# A 92-residue minibinder against a PIN-domain protein from Desulfallaceae

The target is a predicted nucleic acid-binding protein containing a PIN domain, from Desulfallaceae.

Target sequence: MDSGAVFALLCRSDKNHAPALAGLRKLQKQRALPVLTNYLLAETHALLSARLGPDAARMWVRHNIWPVERATEEDEKRAREILLSGRGGDCTFTDAVSFAVMERLGVDTAFTFDENFARYGFNTAETV

Starting binder sequence: GGGVLVFRKGAPKEYEEEFKKLSPKDKVIEIAKFWYSMAIYEIFPEDQEISPEEALEELIDEIVEEILENVEGVDPEEVREYLRKKFEKILQ

This is the structural model for those sequences.
């Protein structure tokens, strides 16, 4: 089962909890700004609800102030191209949308434990 | 896949130069803003052994240390009171 970075931050028993918190603190010291896509916002809420219960998911939505970048129609078209080309490997559609948004915005780094980001060519949390 | 955060584009050096121009008070506000965006991950993890109120006080201690390392001419007690007021609404 794949765990997301936000899930790892909110679940002390997750093996990635300490690395996630340390990574987030590094981002703060660098004055970096985390940003979610609207796809990632929805996926994260669903993951938190399933794994930590609906109250934890609601708490996160209530208190999250990280900006949400809305994927455009062109991002979604590009994401389909990424999936169908095989360039994304076994990434999910949510991952492919993230890749498309990052390409459009010129963002080269993701805070994630998902190895598909590095495979696609982005820097990840362990390299920030 | 899992949760993926998209990192804002920008050179840290340009941000650092803008930060240096800020007054001491505005530097405190800027540091506190970034910590506020992270606060729920310090205060509310599932299975935490300490209360949210205790976690908040530990977080404030750490933010004060960072502020004192990066900002000259500020009173630690005034900074602590500012942080407590800013962050208390997370406990509501």
């Amino acid at each position: 089962m794949d765990s997301g970075a936000v899930f790892a931050l909110l679940c002390r028993s997750d093996k990635n909890h300490a690395p996630a918190l340390a990574g987030l603190r590094k981002l703060q010291k660098q004055r970096a700004l985390p940003v979610l896509t609207n796809y990632l916002l929805a996926e994260t809420h669903a993951l938190l609800s399933a794994r930590l219960g609906p109250d934890a998911a609601r708490m996160w939505v209530r208190h999250n102030i990280w900006p949400v970048e809305r994927a455009t129609e062109e991002d979604e078209k590009r994401a389909r191209e990424i999936l169908l080309s095989g360039r994304g490997g076994d990434c999910t559609f949510t991952d492919a949308v993230s890749f498309a948004v990052m390409e459009r915005l010129g963002v080269d780094t993701a805070f994630t434990f998902d190895e598909n980001f590095a495979r696609y060519g982005f820097n990840t949390a362990e390299t920030v | 896949g899992g949760g993926v955060l998209v990192f804002r584009k920008g050179a840290p050096k340009e941000y650092e130069e803008e930060f240096k121009k800020l007054s001491p008070k505005d530097k405190v506000i800027e540091i506190a803003k970034f910590w506020y965006s992270m606060a729920i991950y310090e205060i509310f993890p599932e299975d935490q052994e300490i209360s949210p109120e205790e976690a908040l006080e530990e977080l404030i201690d750490e933010i004060v240390e960072e502020i004192l390392e990066n900002v000259e001419g500020v009173d630690p007690e005034e900074v602590r009171e500012y942080l407590r007021k800013k962050f208390e609404k997370i406990l509501q």

Every structure described here is a computed model, and whether a change helps or hurts binding is likewise a computational prediction that no experiment has confirmed.

## 1. D47H/E66D

The first mutant changes two acidic residues of the binder. D47 sits in the loop after helix 2, where it only grazes the target's R12 and S13. E66, on helix 3, forms a salt bridge with the target's R31. The mutation E66D keeps the negative charge on a shorter side chain, while D47H removes one.

Predicted binding is essentially unchanged, so the starting design remains the working design and neither mutation is kept. H47 still makes only slight contact with R12. D66 holds the salt bridge to R31 and adds a hydrogen bond to the target's Q28. Since the charge pairing survives, a flat result at position 66 is plausible.

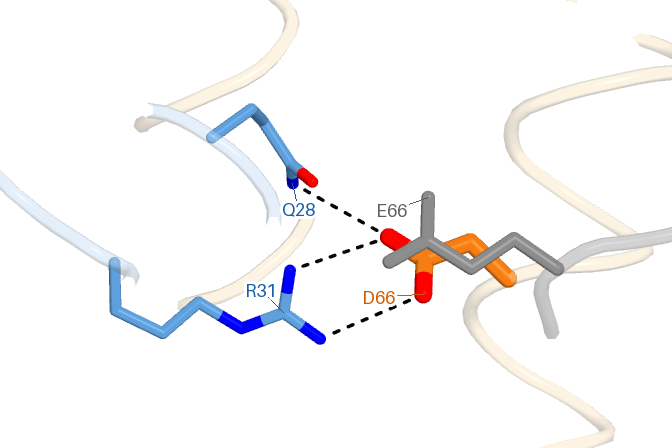
Close-up of E66D beside the target's Q28 and R31, with the old side chain in gray, the new one in orange and the target's residues in blue. Only one of the repeated predictions is pictured each time, with dashes for its possible hydrogen bonds; the text counts only contacts that most of the models share.

## 2. E42Y/F44Y

Both mutations fall near the end of helix 2. In the working design, E42 forms a salt bridge with the target's R25, and F44 rests against the target's M59. E42Y swaps a charge for an aromatic ring; F44Y keeps the ring and adds a hydroxyl.

The mutant scores above the working design and replaces it, so Y42 and Y44 are carried forward. Y42 gives up the salt bridge and lies against the target's L21 instead. Y44 stays on M59, as the phenylalanine did. These contacts don't explain the gain: an ionic pair is lost and only a modest hydrophobic contact appears in its place. Nor can the two mutations be separated here.

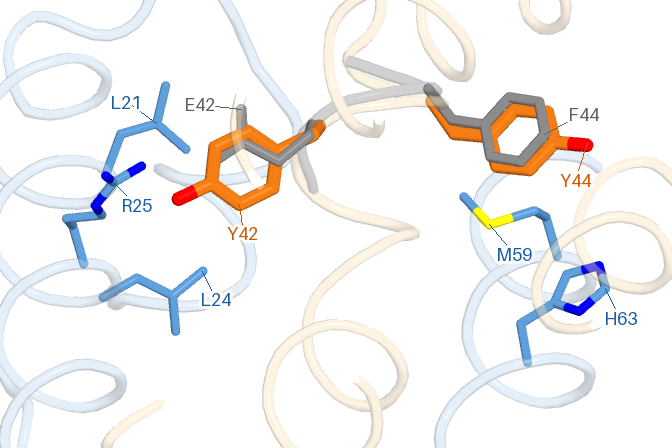
Close-up of E42Y and F44Y, with the target's L21, L24, R25, M59 and H63.

## 3. F7K/E66D

F7 lies on the binder's first strand, with its ring against the target's L27, L33, P34, A110 and F111. F7K puts a long, positively charged chain there. E66D returns on helix 3, where E66 again forms a salt bridge with the target's R31.

By the model, this mutant is more likely to bind, and both mutations join the working design. K7 pairs backbone to backbone with the target's L33 and rests against V35, a smaller hydrophobic contact than the phenylalanine had. D66 keeps the salt bridge to R31. Elsewhere, G1 gains a backbone hydrogen bond to the target's D2. As the contact at position 66 is the same before and after, F7K is the likelier source of the gain, perhaps because a flexible lysine can keep its charge in water while the strand pairs. That remains an inference.

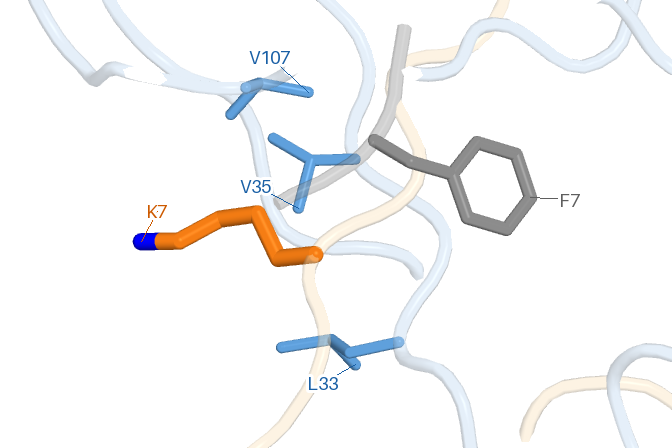
Close-up of F7K near the target's L33, V35 and V107, with the old binder laid onto the new pose.

## 4. V6R/Q48I

V6 is the next residue along the same strand. It sits among the target's L27, T109, A110 and F111, and its backbone pairs with that of T109. Q48, in the loop after helix 2, comes only lightly near the target's R12. V6R brings a large charged side chain to the strand, and Q48I makes the loop position hydrophobic.

The calculation disfavors the mutant, and the working design stays as it was. R6 finds a hydrogen bond to the target's Q30 but loses both the hydrophobic contacts and the pairing with T109. I48 touches R12 as lightly as Q48 did. The likely reason is that a charged side chain suits this greasy surface poorly.

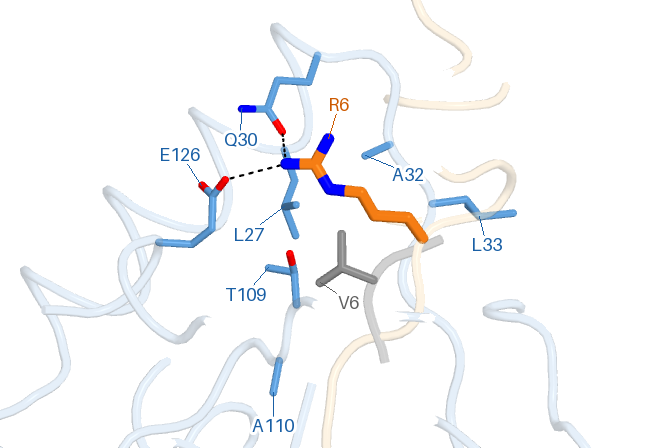
Close-up of V6R, with the target's L27, Q30, A32, L33, T109, A110 and E126.

## 5. L5G/Y41N

L5, on the first strand, pairs backbone to backbone with the target's V35 and rests its side chain on V35 and M102. Y41, on helix 2, reaches the target's V6, L9, L10, L24, W60 and W66, and hydrogen-bonds to W60. L5G removes a side chain altogether; Y41N replaces a large ring with a small polar group.

Predicted binding is sharply reduced, and neither mutation is kept. The model no longer places either new residue dependably, so there are no new contacts to compare. The loss of two large hydrophobic side chains is a reasonable explanation, though the mutant cannot show which of them matters more.

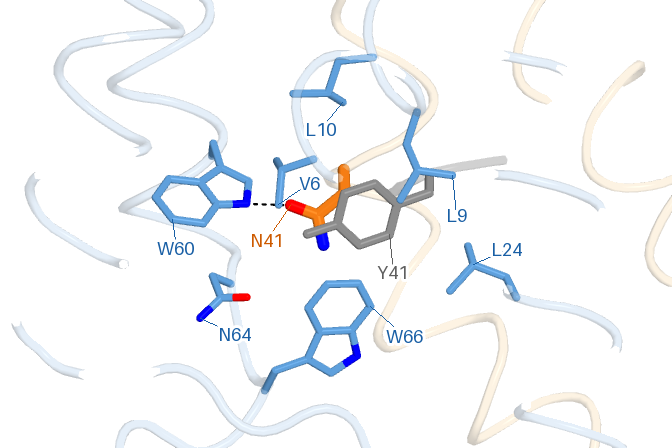
Close-up of Y41N, with the target's V6, L9, L10, L24, W60, N64 and W66.

## 6. G1W/E46A/K89R

This mutant changes three separate places. G1, at the start of the chain, makes a backbone hydrogen bond to the target's D2. E46, in the loop after helix 2, pairs backbone to backbone with the target's L10 and touches L52. K89, on helix 4, passes close to the target's H63 with little contact.

The mutant is inferior to the working design by the score, and all three mutations are dropped. W1 lies against the target's M1, S3 and L47, but the bond to D2 is gone. A46 keeps its backbone pairing with L10 and extends it to R12, while losing the touch on L52. R89 behaves like K89. Contacts made by the binder's K7 and P45 also disappear, so the bulky tryptophan may disturb its surroundings, but the contacts don't settle the matter.

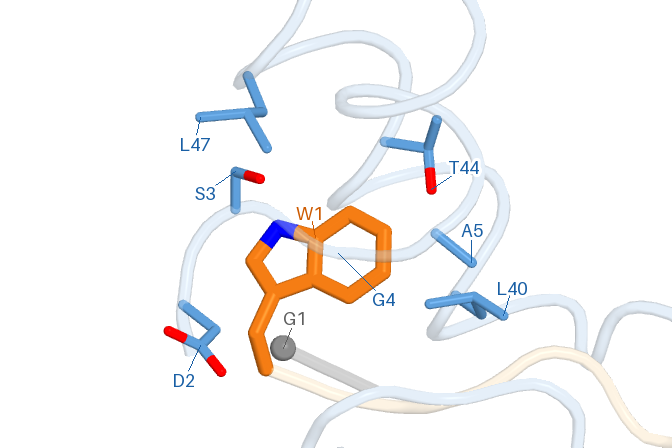
Close-up of G1W, with the target's D2, S3, G4, A5, L40, T44 and L47.

## 7. I40T/Y44M/Q48D/I90S

I40 and Y44 are on helix 2, resting on the target's H63 and M59 respectively. Q48, in the following loop, grazes R12. I90, on helix 4, makes a backbone hydrogen bond to H63. The mutations make positions 40 and 90 small and polar, replace the tyrosine at 44 with a flexible methionine, and give position 48 a negative charge.

This mutant scores far below the working design, which is retained. T40 still touches H63 and its side chain hydrogen-bonds to that residue's backbone. M44 covers both M59 and W60. D48 has no lasting contact, and S90 loses its hydrogen bond, staying only loosely near H63. Less hydrophobic surface around H63 may be part of the cause, but four mutations at once leave the blame unassigned.

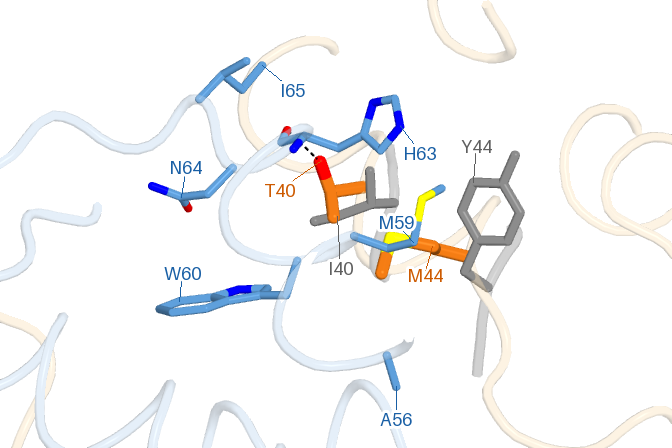
Close-up of I40T and Y44M, with the target's A56, M59, W60, H63, N64 and I65.

## 8. L5Y/F34A/D66K/I90F

L5 pairs with the backbone of the target's V35 and covers V35 and M102. F34, on helix 2, and D66, on helix 3, both meet the target's R31, one with its ring and the other through a salt bridge. I90 makes its backbone hydrogen bond to H63. The mutations enlarge positions 5 and 90, trim 34 to a methyl group and reverse the charge at 66.

The mutant is less likely to bind, by the model, and nothing is carried forward. Y5 keeps the strand pairing and spreads over more of the target, including V101, L105 and V107. F90 rests on H63. On the other side, A34 scarcely meets Q28, and K66 has no lasting contact. A lysine facing R31 sets like charges near each other, which is a probable cost, though not an isolated one.

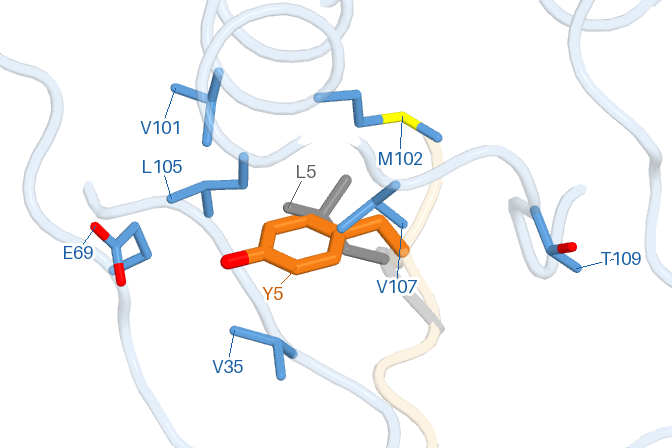
Close-up of L5Y, with the target's V35, E69, V101, M102, L105, V107 and T109.

## 9. V6I/K7F/F34L/Q48G

Two of these mutations are neighbors on the first strand. V6 sits among the target's L27, T109, A110 and F111 and pairs with T109; K7 pairs with L33 and touches V35. On helix 2, F34 rests on R31, and in the loop Q48 grazes R12. V6I adds a little bulk, K7F brings back the starting residue, F34L removes a ring and Q48G removes a side chain.

The calculation strongly disfavors the mutant, and the working design stands. I6 and F7 are left with only loose contacts around the target's L33, V35 and V107, and neither keeps its backbone pairing. L34 still rests on R31, and G48 is as marginal as Q48. Loss of the strand pairing is the likeliest reason, whether it comes from position 6, position 7 or both.

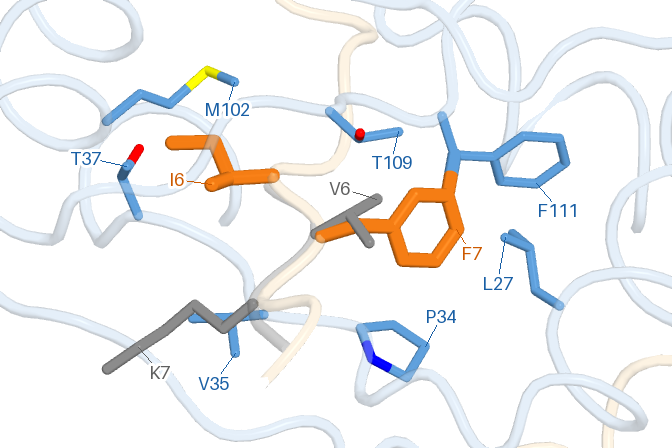
Close-up of V6I and K7F, with the target's L27, P34, V35, T37, M102, T109 and F111, and the old binder laid onto the new pose.

## 10. V6F/M38Y/Y42W

All three mutations install larger aromatic side chains. V6 has the strand contacts described above, including its pairing with T109. M38, on helix 2, lies against the target's L24, L27, Q28 and P34. Y42, one turn further along, touches L21, L24 and R25.

Predicted binding drops sharply, and the mutations are discarded. F6 is left with a light touch on L33 and no pairing with T109. Y38 meets L24 and W66, and W42 keeps only L21. Phenylalanine is probably too large for the place valine fills, although the two helix mutations may also contribute.

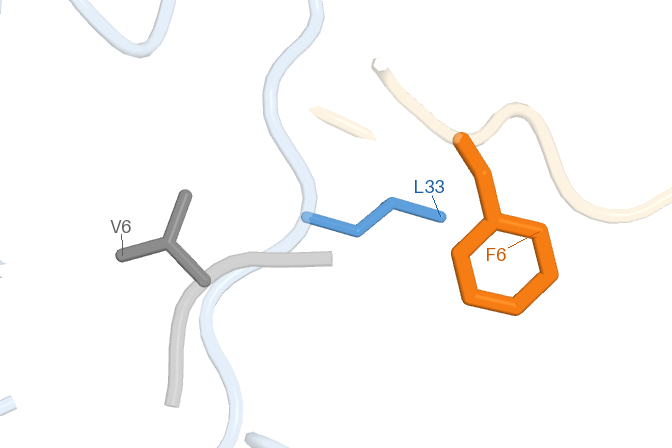
Close-up of V6F near the target's L33, with the old binder laid onto the new pose.

## 11. L5E/K7D/I40V

L5 pairs with V35 and covers V35 and M102; K7 pairs with L33 and touches V35; I40 rests on H63. L5E and K7D put two negative charges on the first strand, while I40V only shortens a hydrophobic side chain.

The mutant scores below the working design, so that design is unchanged. E5 makes loose contacts with several target residues, among them L33, P34 and F111, and D7 hovers near R31 and L33. Both backbone pairings are lost. V40 still rests on H63. An acidic side chain in the hydrophobic setting of position 5 is a likely problem, with K7D a possible second one.

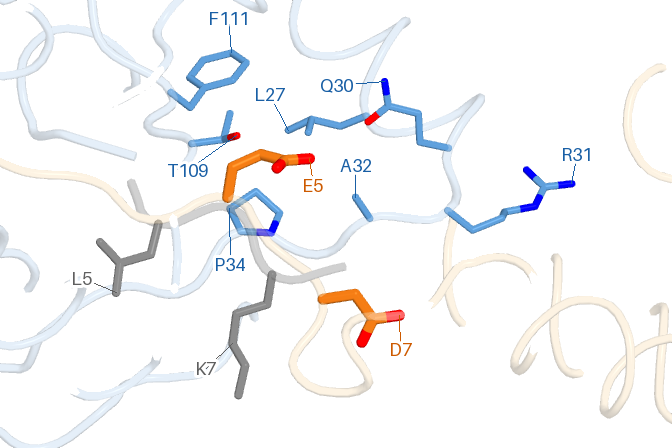
Close-up of L5E and K7D, with the target's L27, Q30, R31, A32, P34, T109 and F111.

## 12. V4A/M38Y

V4 begins the strand's contact with the target: its side chain meets P34, L36 and W66, and its backbone pairs with F111. M38 covers L24, L27, Q28 and P34 from helix 2. V4A shortens the first side chain, and M38Y exchanges a flexible chain for a ring with a hydroxyl.

By the score, this mutant is far inferior, and neither mutation is kept. A4 makes only faint contact with V35, L36 and L40 and no longer pairs with F111. Y38, by contrast, is well engaged with L24, Q28, P34 and W66, and its side chain hydrogen-bonds to the backbone of A32. That points toward V4A, as alanine offers less hydrophobic surface, but the pair is never split.

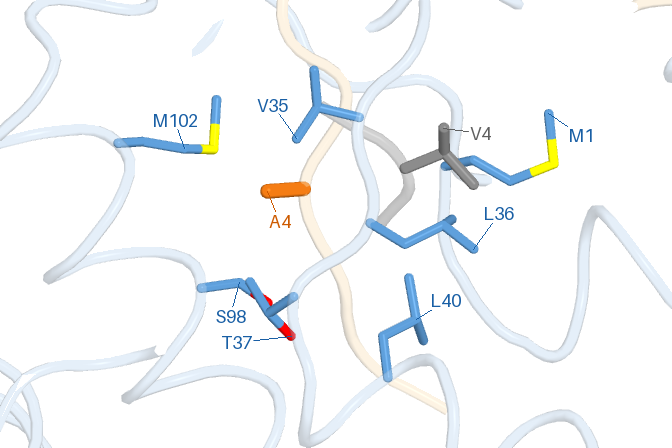
Close-up of V4A, with the target's M1, V35, L36, T37, L40, S98 and M102.

## 13. F34Y/M38L/E58R

F34 rests on the target's R31, and M38 covers L24, L27, Q28 and P34. E58, on helix 3, has no lasting contact with the target. F34Y adds a hydroxyl to the ring, M38L substitutes a branched hydrophobic side chain and E58R reverses a charge away from the interface.

The calculation favors this mutant, which becomes the working design with all three mutations. The side chain of Y34 hydrogen-bonds to the backbone of L27 and A32, and its ring lies against Q28, R31 and A32. L38 touches Q28 and W66, and R58 remains clear of the target. The added hydroxyl, giving polar contacts without losing the ring, is the most visible reason for the gain, but its share is not isolated.

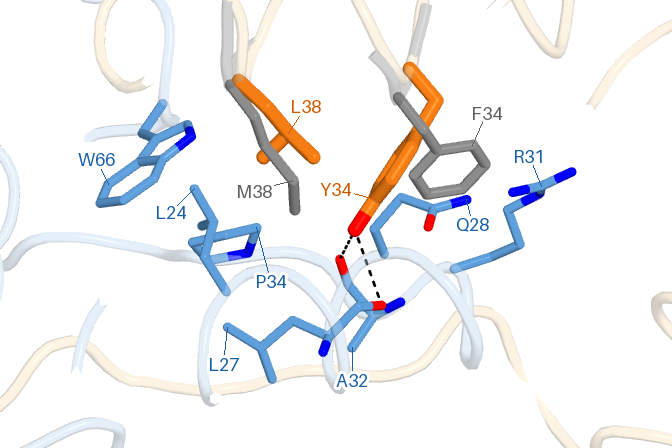
Close-up of F34Y and M38L, with the target's L24, L27, Q28, R31, A32, P34 and W66.

## 14. R8L/E46Q

R8 follows the first strand and hydrogen-bonds to the target's Q30. E46 pairs with the backbone of L10 and touches L52. R8L removes a charge and its polar reach; E46Q removes a charge while keeping nearly the same shape.

The mutant is less likely to bind, by the model, and the working design is kept. L8 loses the bond to Q30 and rests on A32. Q46 retains both of the contacts E46 had. The lost hydrogen bond therefore makes R8L the stronger suspect, without proving it.

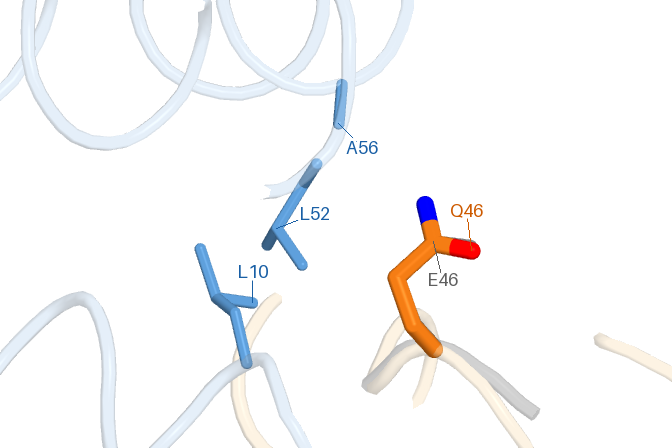
Close-up of E46Q, with the target's L10, L52 and A56.

## 15. G3I/Y34T

G3, just ahead of the first strand, passes lightly over the target's L40, S98, F111, T112 and F117. Y34 has its ring on Q28, R31 and A32 and its side-chain hydrogen bonds to the backbone of L27 and A32. G3I adds a branched side chain, and Y34T removes the ring.

Predicted binding is much reduced, and both mutations are rejected. I3 makes firmer contact with L40, T112 and F117, yet the neighboring V4, L5 and V6 each lose a target contact. T34 keeps only R31. The missing ring and its hydrogen bonds offer one plausible reason; crowding at position 3 is another.

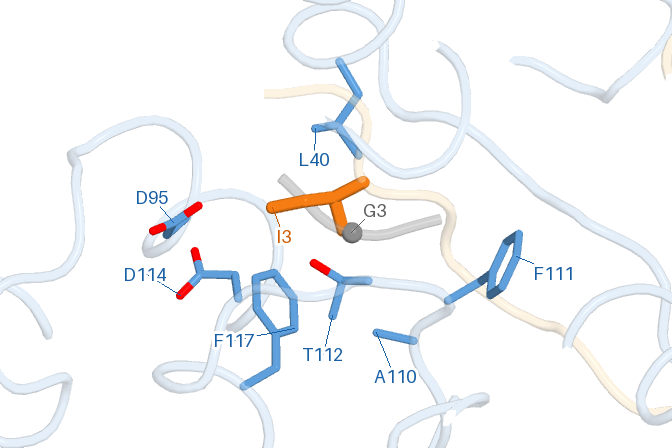
Close-up of G3I, with the target's L40, D95, A110, F111, T112, D114 and F117.

## 16. A11S/E17K/Y42E/I63A

Only one of these four positions meets the target. Y42, on helix 2, rests on L24. A11 in a loop, E17 on helix 1 and I63 on helix 3 have no lasting target contact. Y42E restores the starting residue, and the others alter polarity, charge or size away from the interface.

The mutant is superior by the score, and all four mutations enter the working design. E42 again forms a salt bridge with the target's R25, while S11, K17 and A63 still make no lasting contact. Opposite charges make Y42E an attractive explanation. However, the reverse change was part of a favored pair earlier, so the benefit may depend on the rest of the design.

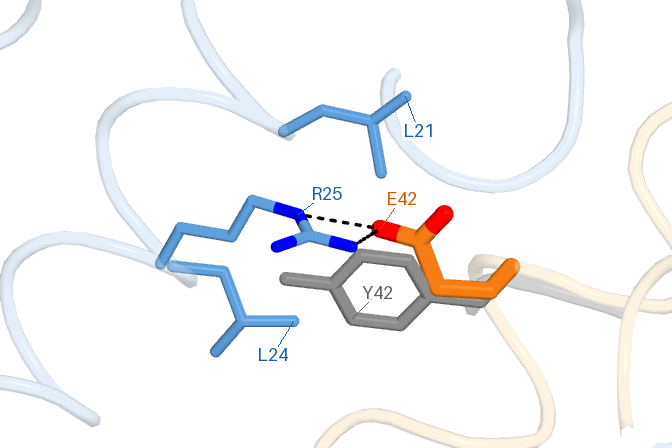
Close-up of Y42E, with the target's L21, L24 and R25.

## 17. Y34R/E42W/K89R

Y34 lies against Q28, R31, A32 and L33 and its side chain hydrogen-bonds to the backbone of R31. E42 holds its salt bridge with R25, and K89 sits loosely by H63. Y34R replaces a ring with a positive charge, E42W replaces a negative charge with a large ring, and K89R is a conservative swap.

This mutant scores far below the working design, which is left intact. R34 still touches Q28 and R31 and hydrogen-bonds to the backbone of R31 and A32. W42 rests on R25 without a salt bridge, and R89 is no closer to H63 than K89. Both main mutations make the binder less suited in charge to the target's arginines, a likely reason for the drop.

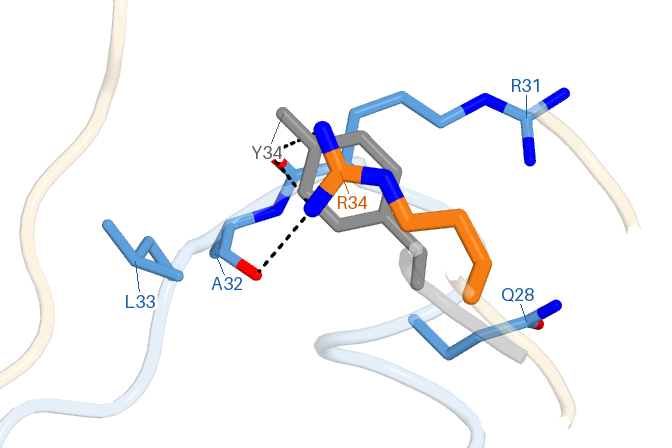
Close-up of Y34R, with the target's Q28, R31, A32 and L33.

## The final design

The best design overall is the A11S/E17K/Y42E/I63A mutant, built on the earlier accepted mutations. It is predicted to bind far better than the starting design. Compared with the start, it carries F7K, A11S, E17K, F34Y, M38L, F44Y, E58R, I63A and E66D; position 42 is glutamate again.

Final binder sequence: GGGVLVKRKGSPKEYEKEFKKLSPKDKVIEIAKYWYSLAIYEIYPEDQEISPEEALERLIDEAVEDILENVEGVDPEEVREYLRKKFEKILQ

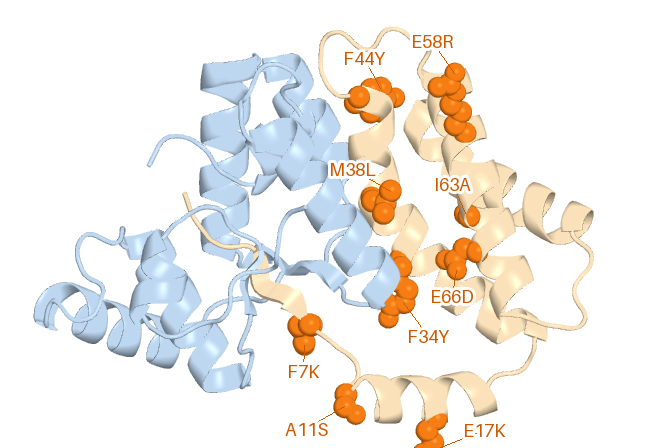
The whole final complex, with the target in pale blue, the binder in pale orange and the side chains that differ from the start as orange spheres.

## What this target wants from a binder

The predictions favor a first strand that pairs with the target's exposed strands and presents fitted hydrophobic side chains. Valine at 4, leucine at 5 and valine at 6 are the best residues tried. Every replacement at these positions belongs to a disfavored mutant, whether smaller, larger or charged. At 7, lysine is preferred to phenylalanine or aspartate, though always in combination with other changes.

Helix 2 supplies the other half of the interface. Tyrosine at 34 combines a ring with polar contacts near R31, and mutants with alanine, leucine, threonine or arginine there all score lower. Y41 fills a hydrophobic area around W60 and W66, and its one replacement, asparagine, appears in a sharply disfavored pair. Leucine is accepted at 38, whereas tyrosine appears only in disfavored mutants. Isoleucine at 40 and tyrosine at 44 are also worth keeping, on thinner evidence.

The target's R25 and R31 call for negative charge. An acid at 66 serves R31, and glutamate and aspartate look interchangeable there. Glutamate at 42 suits R25 in the final design; tyrosine is tolerated earlier, but both mutants with tryptophan fare badly.

It seems wise to avoid charge in the strand's hydrophobic core, positive charge facing the two arginines, and bulk at glycines 1 and 3. More contact is no guarantee either: L5Y and G3I both gain some within disfavored mutants. Mutations away from the interface accompany two of the gains, but their own effect is unknown.